The target is a DUF2249 domain-containing protein from Pseudomonadota.

Target sequence: MPHDCSAPMSPGRTYVFDARGVDRRFRHAAIFGALHTLLPGESMRFCNDHDPIPLLNEIDDVFGERVNVVYHRRSVGDVVIDFRLRS

Starting minibinder sequence: MSKKEKKDLIKILLQVFRFGQNNLDKLIKFLEKEKDSVSDSDERRIFRAAVRFVKEAKKSGKKFTEEEFKKFLEKQ

Co-folded model of the target and the binder:
């Protein structure tokens, strides 16, 4: 059965970014481009097939505590993370 | 550029367009940066078209759908 990006709703608007099957050449730039458009209280629901440790480190470097990270699913082939902009 | 490569690029741009609809200035900034950074002429053409589309949406105040954006890019 195909995975979906569903998870419980968070406060504020949540926008899905599905990174699975997207050309790696543009994934990084698109993720950060989308993150920079968020308003306080909004979230990106990031869907991926693996645990994106390098991306998480970079998000922490750029945003620090301004972005709250919550895993909804963290298993092989099924990773769903909310990046919520606090400020 | 291959048909698959174009489809994949448009898919990425649609996802960013969805986010950027509440902040067109930031969306334009992203698209301009990527347009200037890509070396492939076909890819640059697509980013340039995306910039034009979003700038027109901002200037006119007209709300465009994701499907309108997608079809516009597919013609480029």

All structures and effects on binding here are computed, not measured, and may be mistaken.

## Design 1

The binder substitutions L9→M and F30→P give a predicted loss against the starting design. Originally, L9 in helix 1 rests on target F26, and F30 in helix 2 covers target A29, A30 and G33. The variant cannot be placed reliably, perhaps because proline both removes the ring and disturbs its helix.

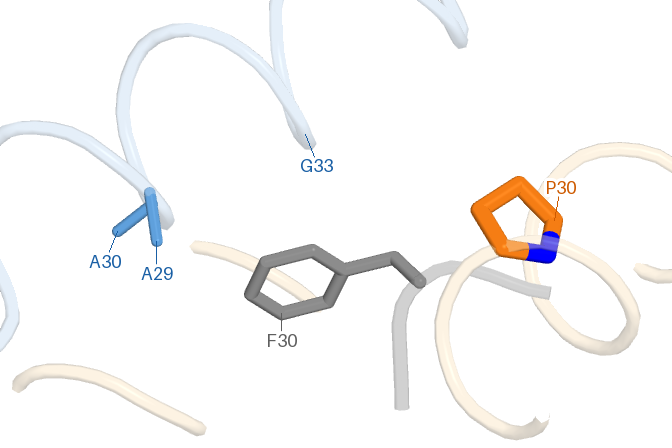
F30→P overlaid on the earlier pose, with the old side chain gray, the new one orange, and target A29, A30 and G33 blue. In every panel, a dashed line is a polar contact in that particular model; the text follows the consensus of the predictions, so the two can differ.

## Design 2

With I12→N and R18→M, predicted affinity falls sharply. Binder I12 lies against target V22 and F26, while R18 hydrogen-bonds to the backbone of target V16. No dependable pose emerges, but asparagine probably suits the nonpolar patch poorly, and methionine's side chain cannot donate that hydrogen bond.

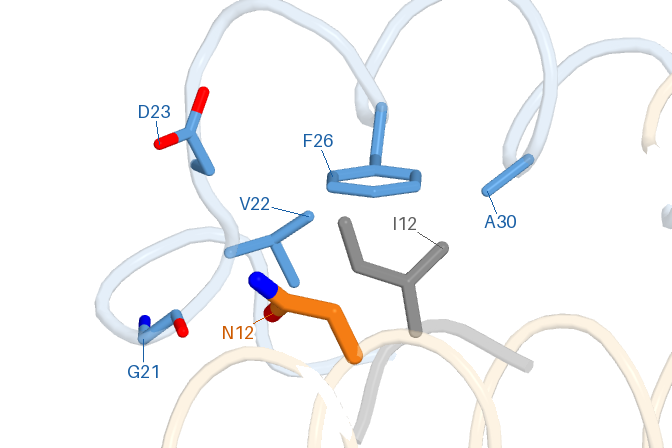
I12→N beside target V22, F26 and A30.

## Design 3

The design carrying N23→L and L27→T is less likely to bind, by the model. Binder N23, in a loop, sits against target T37, which binder L27 only grazes. The new arrangement is uncertain; threonine may support helix 2 less well than leucine does.

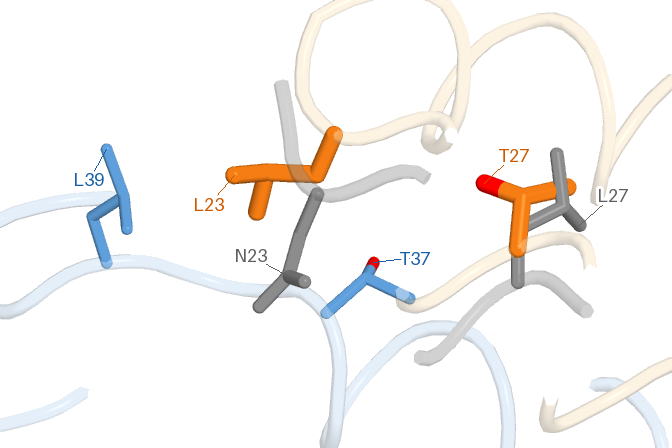
N23→L and L27→T near target T37 and L39.

## Design 4

E34→G and E43→D send computed binding far down. Binder E43 in helix 3 forms a salt bridge with target R25 and leans on target F26, whereas E34 just brushes target A29. With no trustworthy pose, the causes are tentative: aspartate may be too short, and glycine may loosen helix 2.

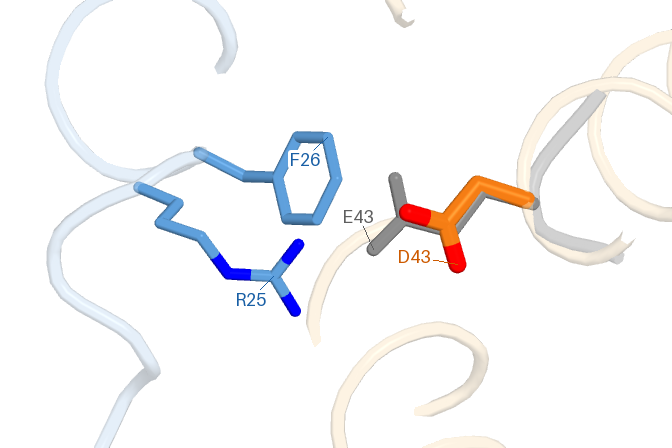
E43→D overlaid on the earlier pose, with target R25 and F26.

## Design 5

I12→V and L14→V bring a large predicted gain, and this design becomes the running best. Where I12 meets target V22 and F26, the smaller V12 meets target F17, V22 and A30. Binder position 14 has no consistent target contact with either side chain.

Nearby, binder E5 gains a salt bridge to target R25 and packing on target F26, and binder D8 reaches target V22. Binder V38 and F47 leave target F26. A smaller residue at 12 may let helix 1 settle differently, although the two substitutions are not tested separately.

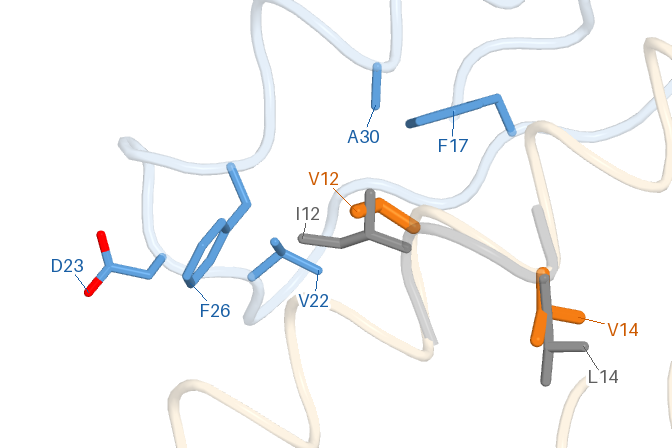
I12→V and L14→V with target F17, V22, F26 and A30.

## Design 6

Predicted affinity falls with E5→I and F19→I. Binder I5 touches target D23 and F26 but cannot keep the salt bridge to target R25. Binder I19 retains target Y15, F17, A34 and M44, while giving up target V16, L38 and a backbone hydrogen bond to target T37. Either the missing charge or the reduced coverage could be responsible.

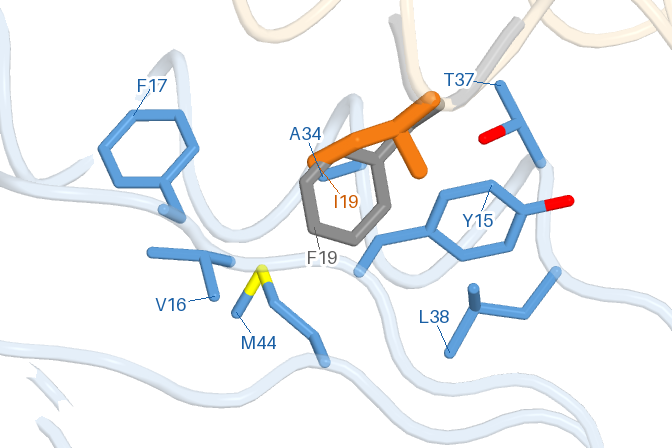
F19→I among target Y15, F17, A34, L38 and M44.

## Design 7

Combining N23→S with E34→Y produces a large predicted loss. Serine drops the light contacts of N23 with target T37 and L39, while tyrosine sits more fully on target A29 than E34 does. These modest changes do not explain the size of the loss.

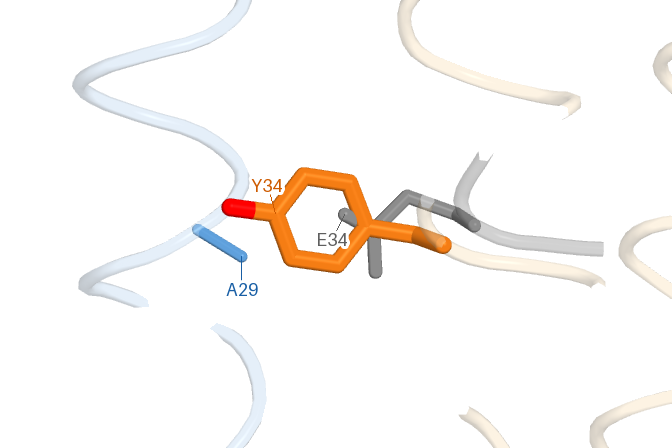
E34→Y next to target A29.

## Design 8

After K4→R and F19→M, computed binding goes down steeply. Binder K4 hydrogen-bonds to the backbone of target G21, which arginine merely skims. Methionine keeps most of the partners of F19 but loses target V16 and the bond to target T37, whose backbone now bonds to binder N23. That new bond apparently does not offset the losses.

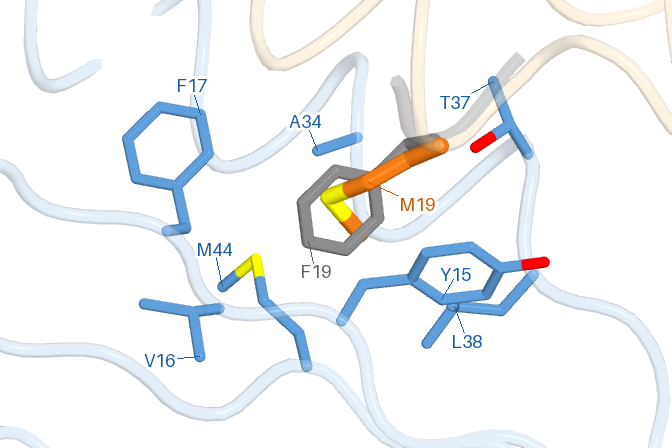
F19→M among target Y15, V16, F17, A34 and M44.

## Design 9

V12→I and R18→N make the design much less likely to bind, by the model. The restored isoleucine keeps target V22 and A30 but loses target F17, and the short N18 no longer bonds to the backbone of target V16. Binder E5 also leaves target R25 and F26, and binder D8 loses its bond to the backbone of target D23. This fits the idea that valine at 12 helps seat the start of helix 1.

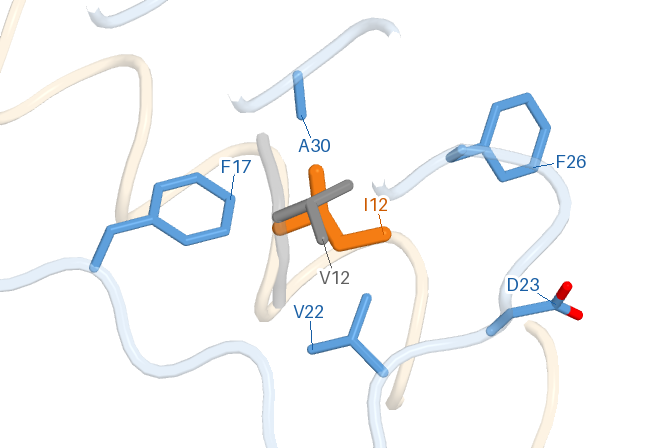
V12→I with target F17, V22, D23 and A30.

## Design 10

A large predicted loss follows D8→I and F30→T. Despite lying near the like charge of target D23, binder D8 hydrogen-bonds to that residue's backbone and contacts target V22 and F26. The variant's placement is unresolved, but isoleucine cannot supply that side-chain bond, and threonine probably covers target A29 and G33 less well than a ring.

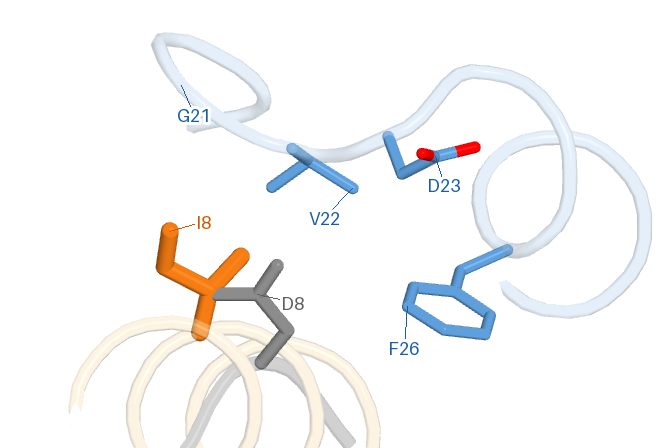
D8→I beside target G21, V22, D23 and F26.

## Design 11

With V12→Y and F19→W, predicted affinity falls a long way. Binder Y12 adds target F26 to its partners, while W19 shifts off target V16, F17 and L38 toward target A30, G33 and T37. Binder F47 regains target F26, but E5 loses target R25 and F26, and D8 loses target V22. The two larger residues may prop helix 1 out of position.

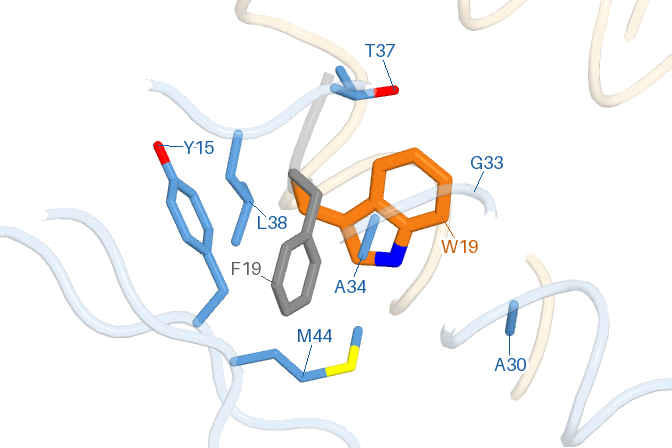
F19→W against target Y15, A30, G33, A34 and T37.

## Design 12

With R18→H and F19→I, computed binding goes up sharply, and both carry forward in the new running best. Binder position 18 exchanges its hydrogen bond to the backbone of target V16 for packing on target Y15. I19 covers less than phenylalanine, keeping target Y15, F17, A34 and M44. Binder V16 now reaches target A34, and binder N23 bonds to the backbone of target T37 and rests on target L39, though binder Q15 stops packing on target D18.

Isoleucine may leave its neighbors room to approach. Since F19→I also appears in the predicted loss of design 6, the accompanying residues matter: gaining H18, keeping E5, or both.

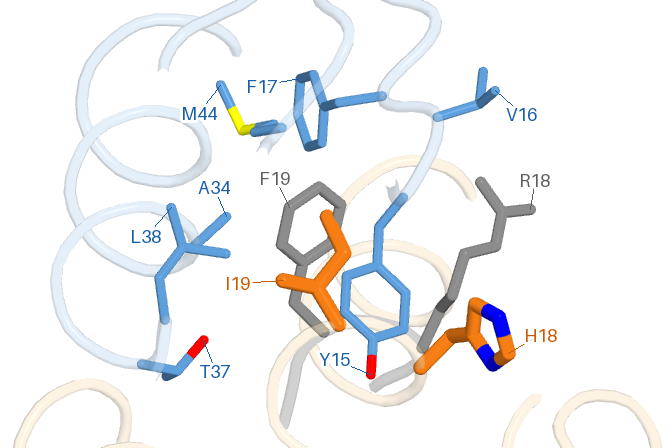
R18→H and F19→I with target Y15, V16, F17, A34 and M44.

## Design 13

By the model, K11→M and Q15→R leave the design far less likely to bind. Binder M11 still touches target V22 and R15 still touches target F17, but the hydrogen bonds to the backbone of target R20 and D18 disappear. Nearby packing also shifts, with binder V12 leaving target V22 and binder I19 leaving target F17. The original pair may help align the helix.

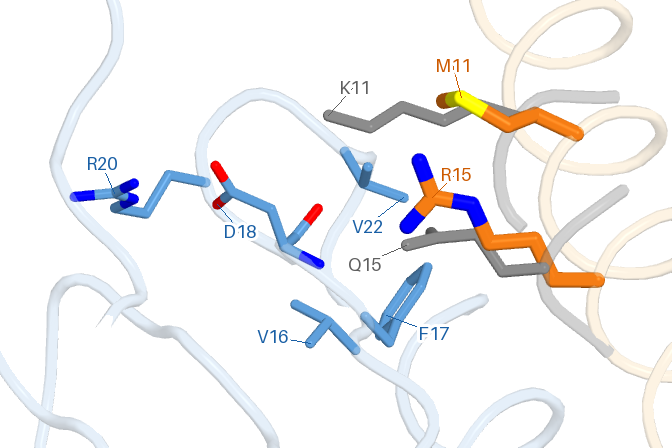
K11→M and Q15→R near target F17, D18, R20 and V22.

## Design 14

Predicted affinity falls heavily with D8→A and E34→F. Alanine gives up target V22, F26 and the bond to the backbone of target D23. The links from binder K4 to target G21 and from binder E5 to target R25 go too. The new ring reaches target F26 and A29, which seems a poor exchange for these helix 1 contacts.

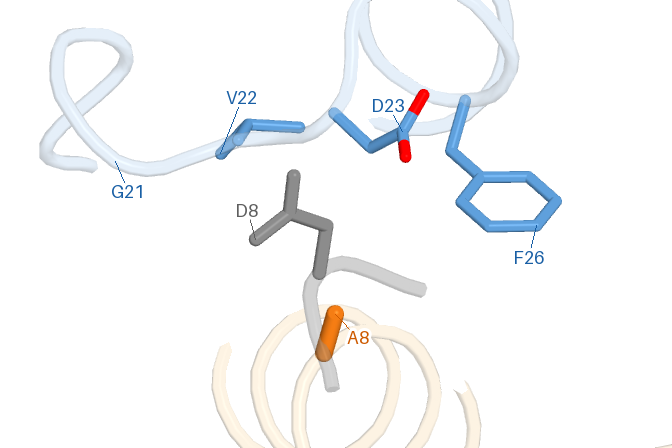
D8→A beside target G21, V22, D23 and F26.

## Design 15

K11→R and G20→K result in a large predicted loss. Binder K11 bonds to the backbone of target R20 and lies on target V22, whereas arginine only brushes that loop. Binder K20 adds hydrogen bonds to target G33 and T37, yet binder V16, H18 and N23 lose their packing on target A34, Y15 and T37, respectively. A long side chain in place of glycine may wedge the surfaces apart.

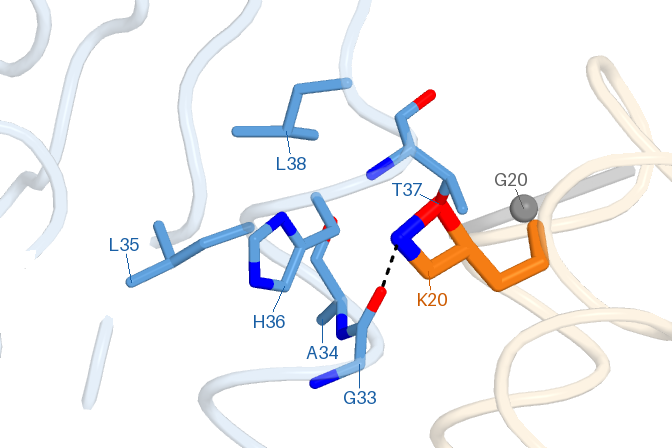
G20→K against target G33, A34 and T37.

## Design 16

Computed binding goes down markedly with K11→A and E43→K. Alanine loses target R20 and V22, while K43 replaces the salt bridge to target R25 with a nearby positive charge, which probably repels it. Binder V12 and L13 pick up target F26 as binder E5 and E43 leave it, and binder K4 loses its bond to target G21.

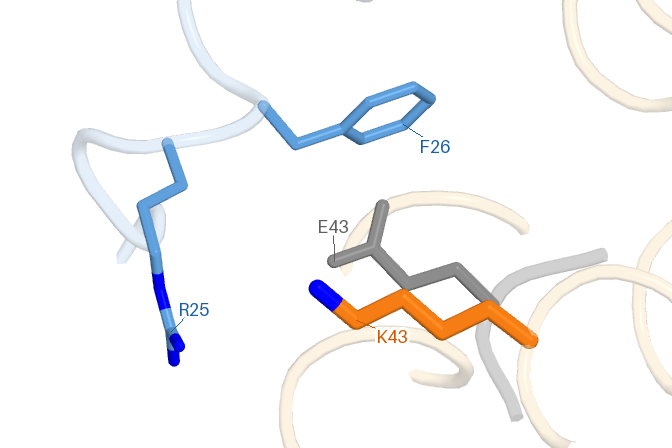
E43→K near target R25 and F26.

## Design 17

The pair K4→V and G20→L is much less likely to bind, by the model. Valine cannot make the side-chain bond from K4 to target G21, and leucine adds bulk where glycine lightly touches target T37. Crowding would agree with design 15, but there is no reliable pose to confirm it.

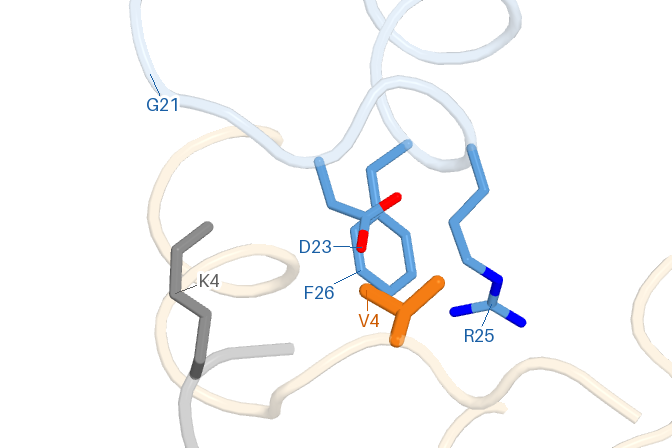
K4→V overlaid on the earlier pose, with target G21, D23, R25 and F26.

## Design 18

I19→S and L27→M give a predicted loss. Serine keeps target Y15 and hydrogen-bonds to target T37, but abandons target F17, A34 and M44. Binder position 27 remains at the fringe of target T37, so the lost hydrophobic packing is the likelier cause.

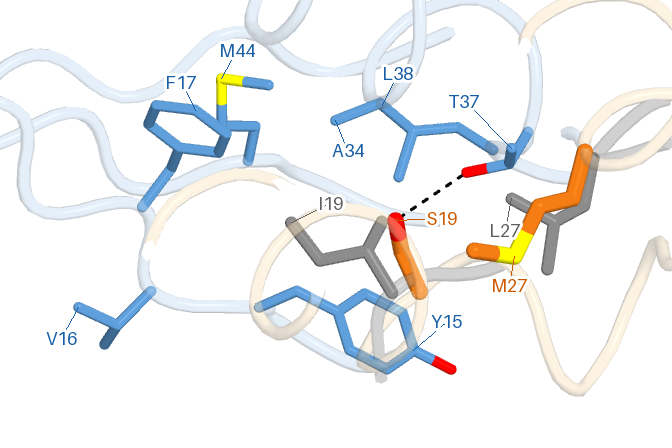
I19→S and L27→M with target Y15, F17, A34, T37 and M44.

## Design 19

Predicted affinity stays about level with K11→N and D36→S, and the running best is kept. Binder N11 loses the bond to target R20 and only grazes target V22, binder E43 leaves target F26, and position 36 has no stable contact either way. The K11 bond may therefore be dispensable, which points toward the partner substitutions in designs 13, 15 and 16.

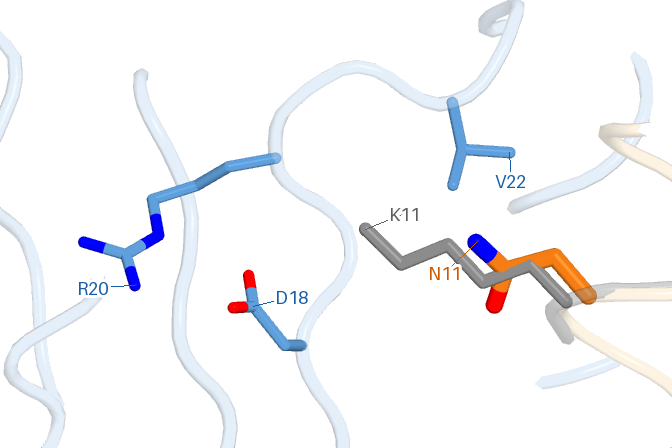
K11→N near target D18, R20 and V22.

## What the predictions favor

The best overall is design 12, a large predicted gain over the start, carrying I12→V, L14→V, R18→H and F19→I. Its interface is modelled with confidence.

Final sequence: MSKKEKKDLIKVLVQVFHIGQNNLDKLIKFLEKEKDSVSDSDERRIFRAAVRFVKEAKKSGKKFTEEEFKKFLEKQ

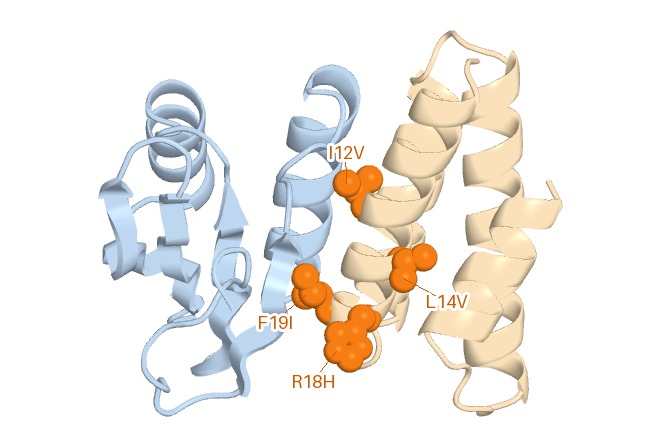
The final complex, with the target pale blue, the binder pale orange, and side chains that differ from the start as orange spheres.

Because substitutions come in pairs, preferences at single positions are inferences. The predictions favor an interface carried by helix 1, with compact hydrophobic side chains at its center: binder V12 on target F17, V22 and A30, binder V16 on target A30 and A34, and binder I19 on target Y15, F17, A34 and M44. Rings suit the flanks, with binder H18 on target Y15 and binder F30 on target A29 and G33.

Around this core, the model favors hydrogen bonds from binder K4, D8, Q15 and N23 to the target backbone at G21, D23, D18 and T37, respectively. It also favors glutamates at binder positions 5 and 43, facing target R25. Binder position 11 appears more tolerant.

The predictions argue against polar or very bulky residues at binder positions 12 and 19, long side chains at 20, proline in helix 2, and positive charge near target R25. Added contacts are not expected to help when they come at the expense of those along helix 1.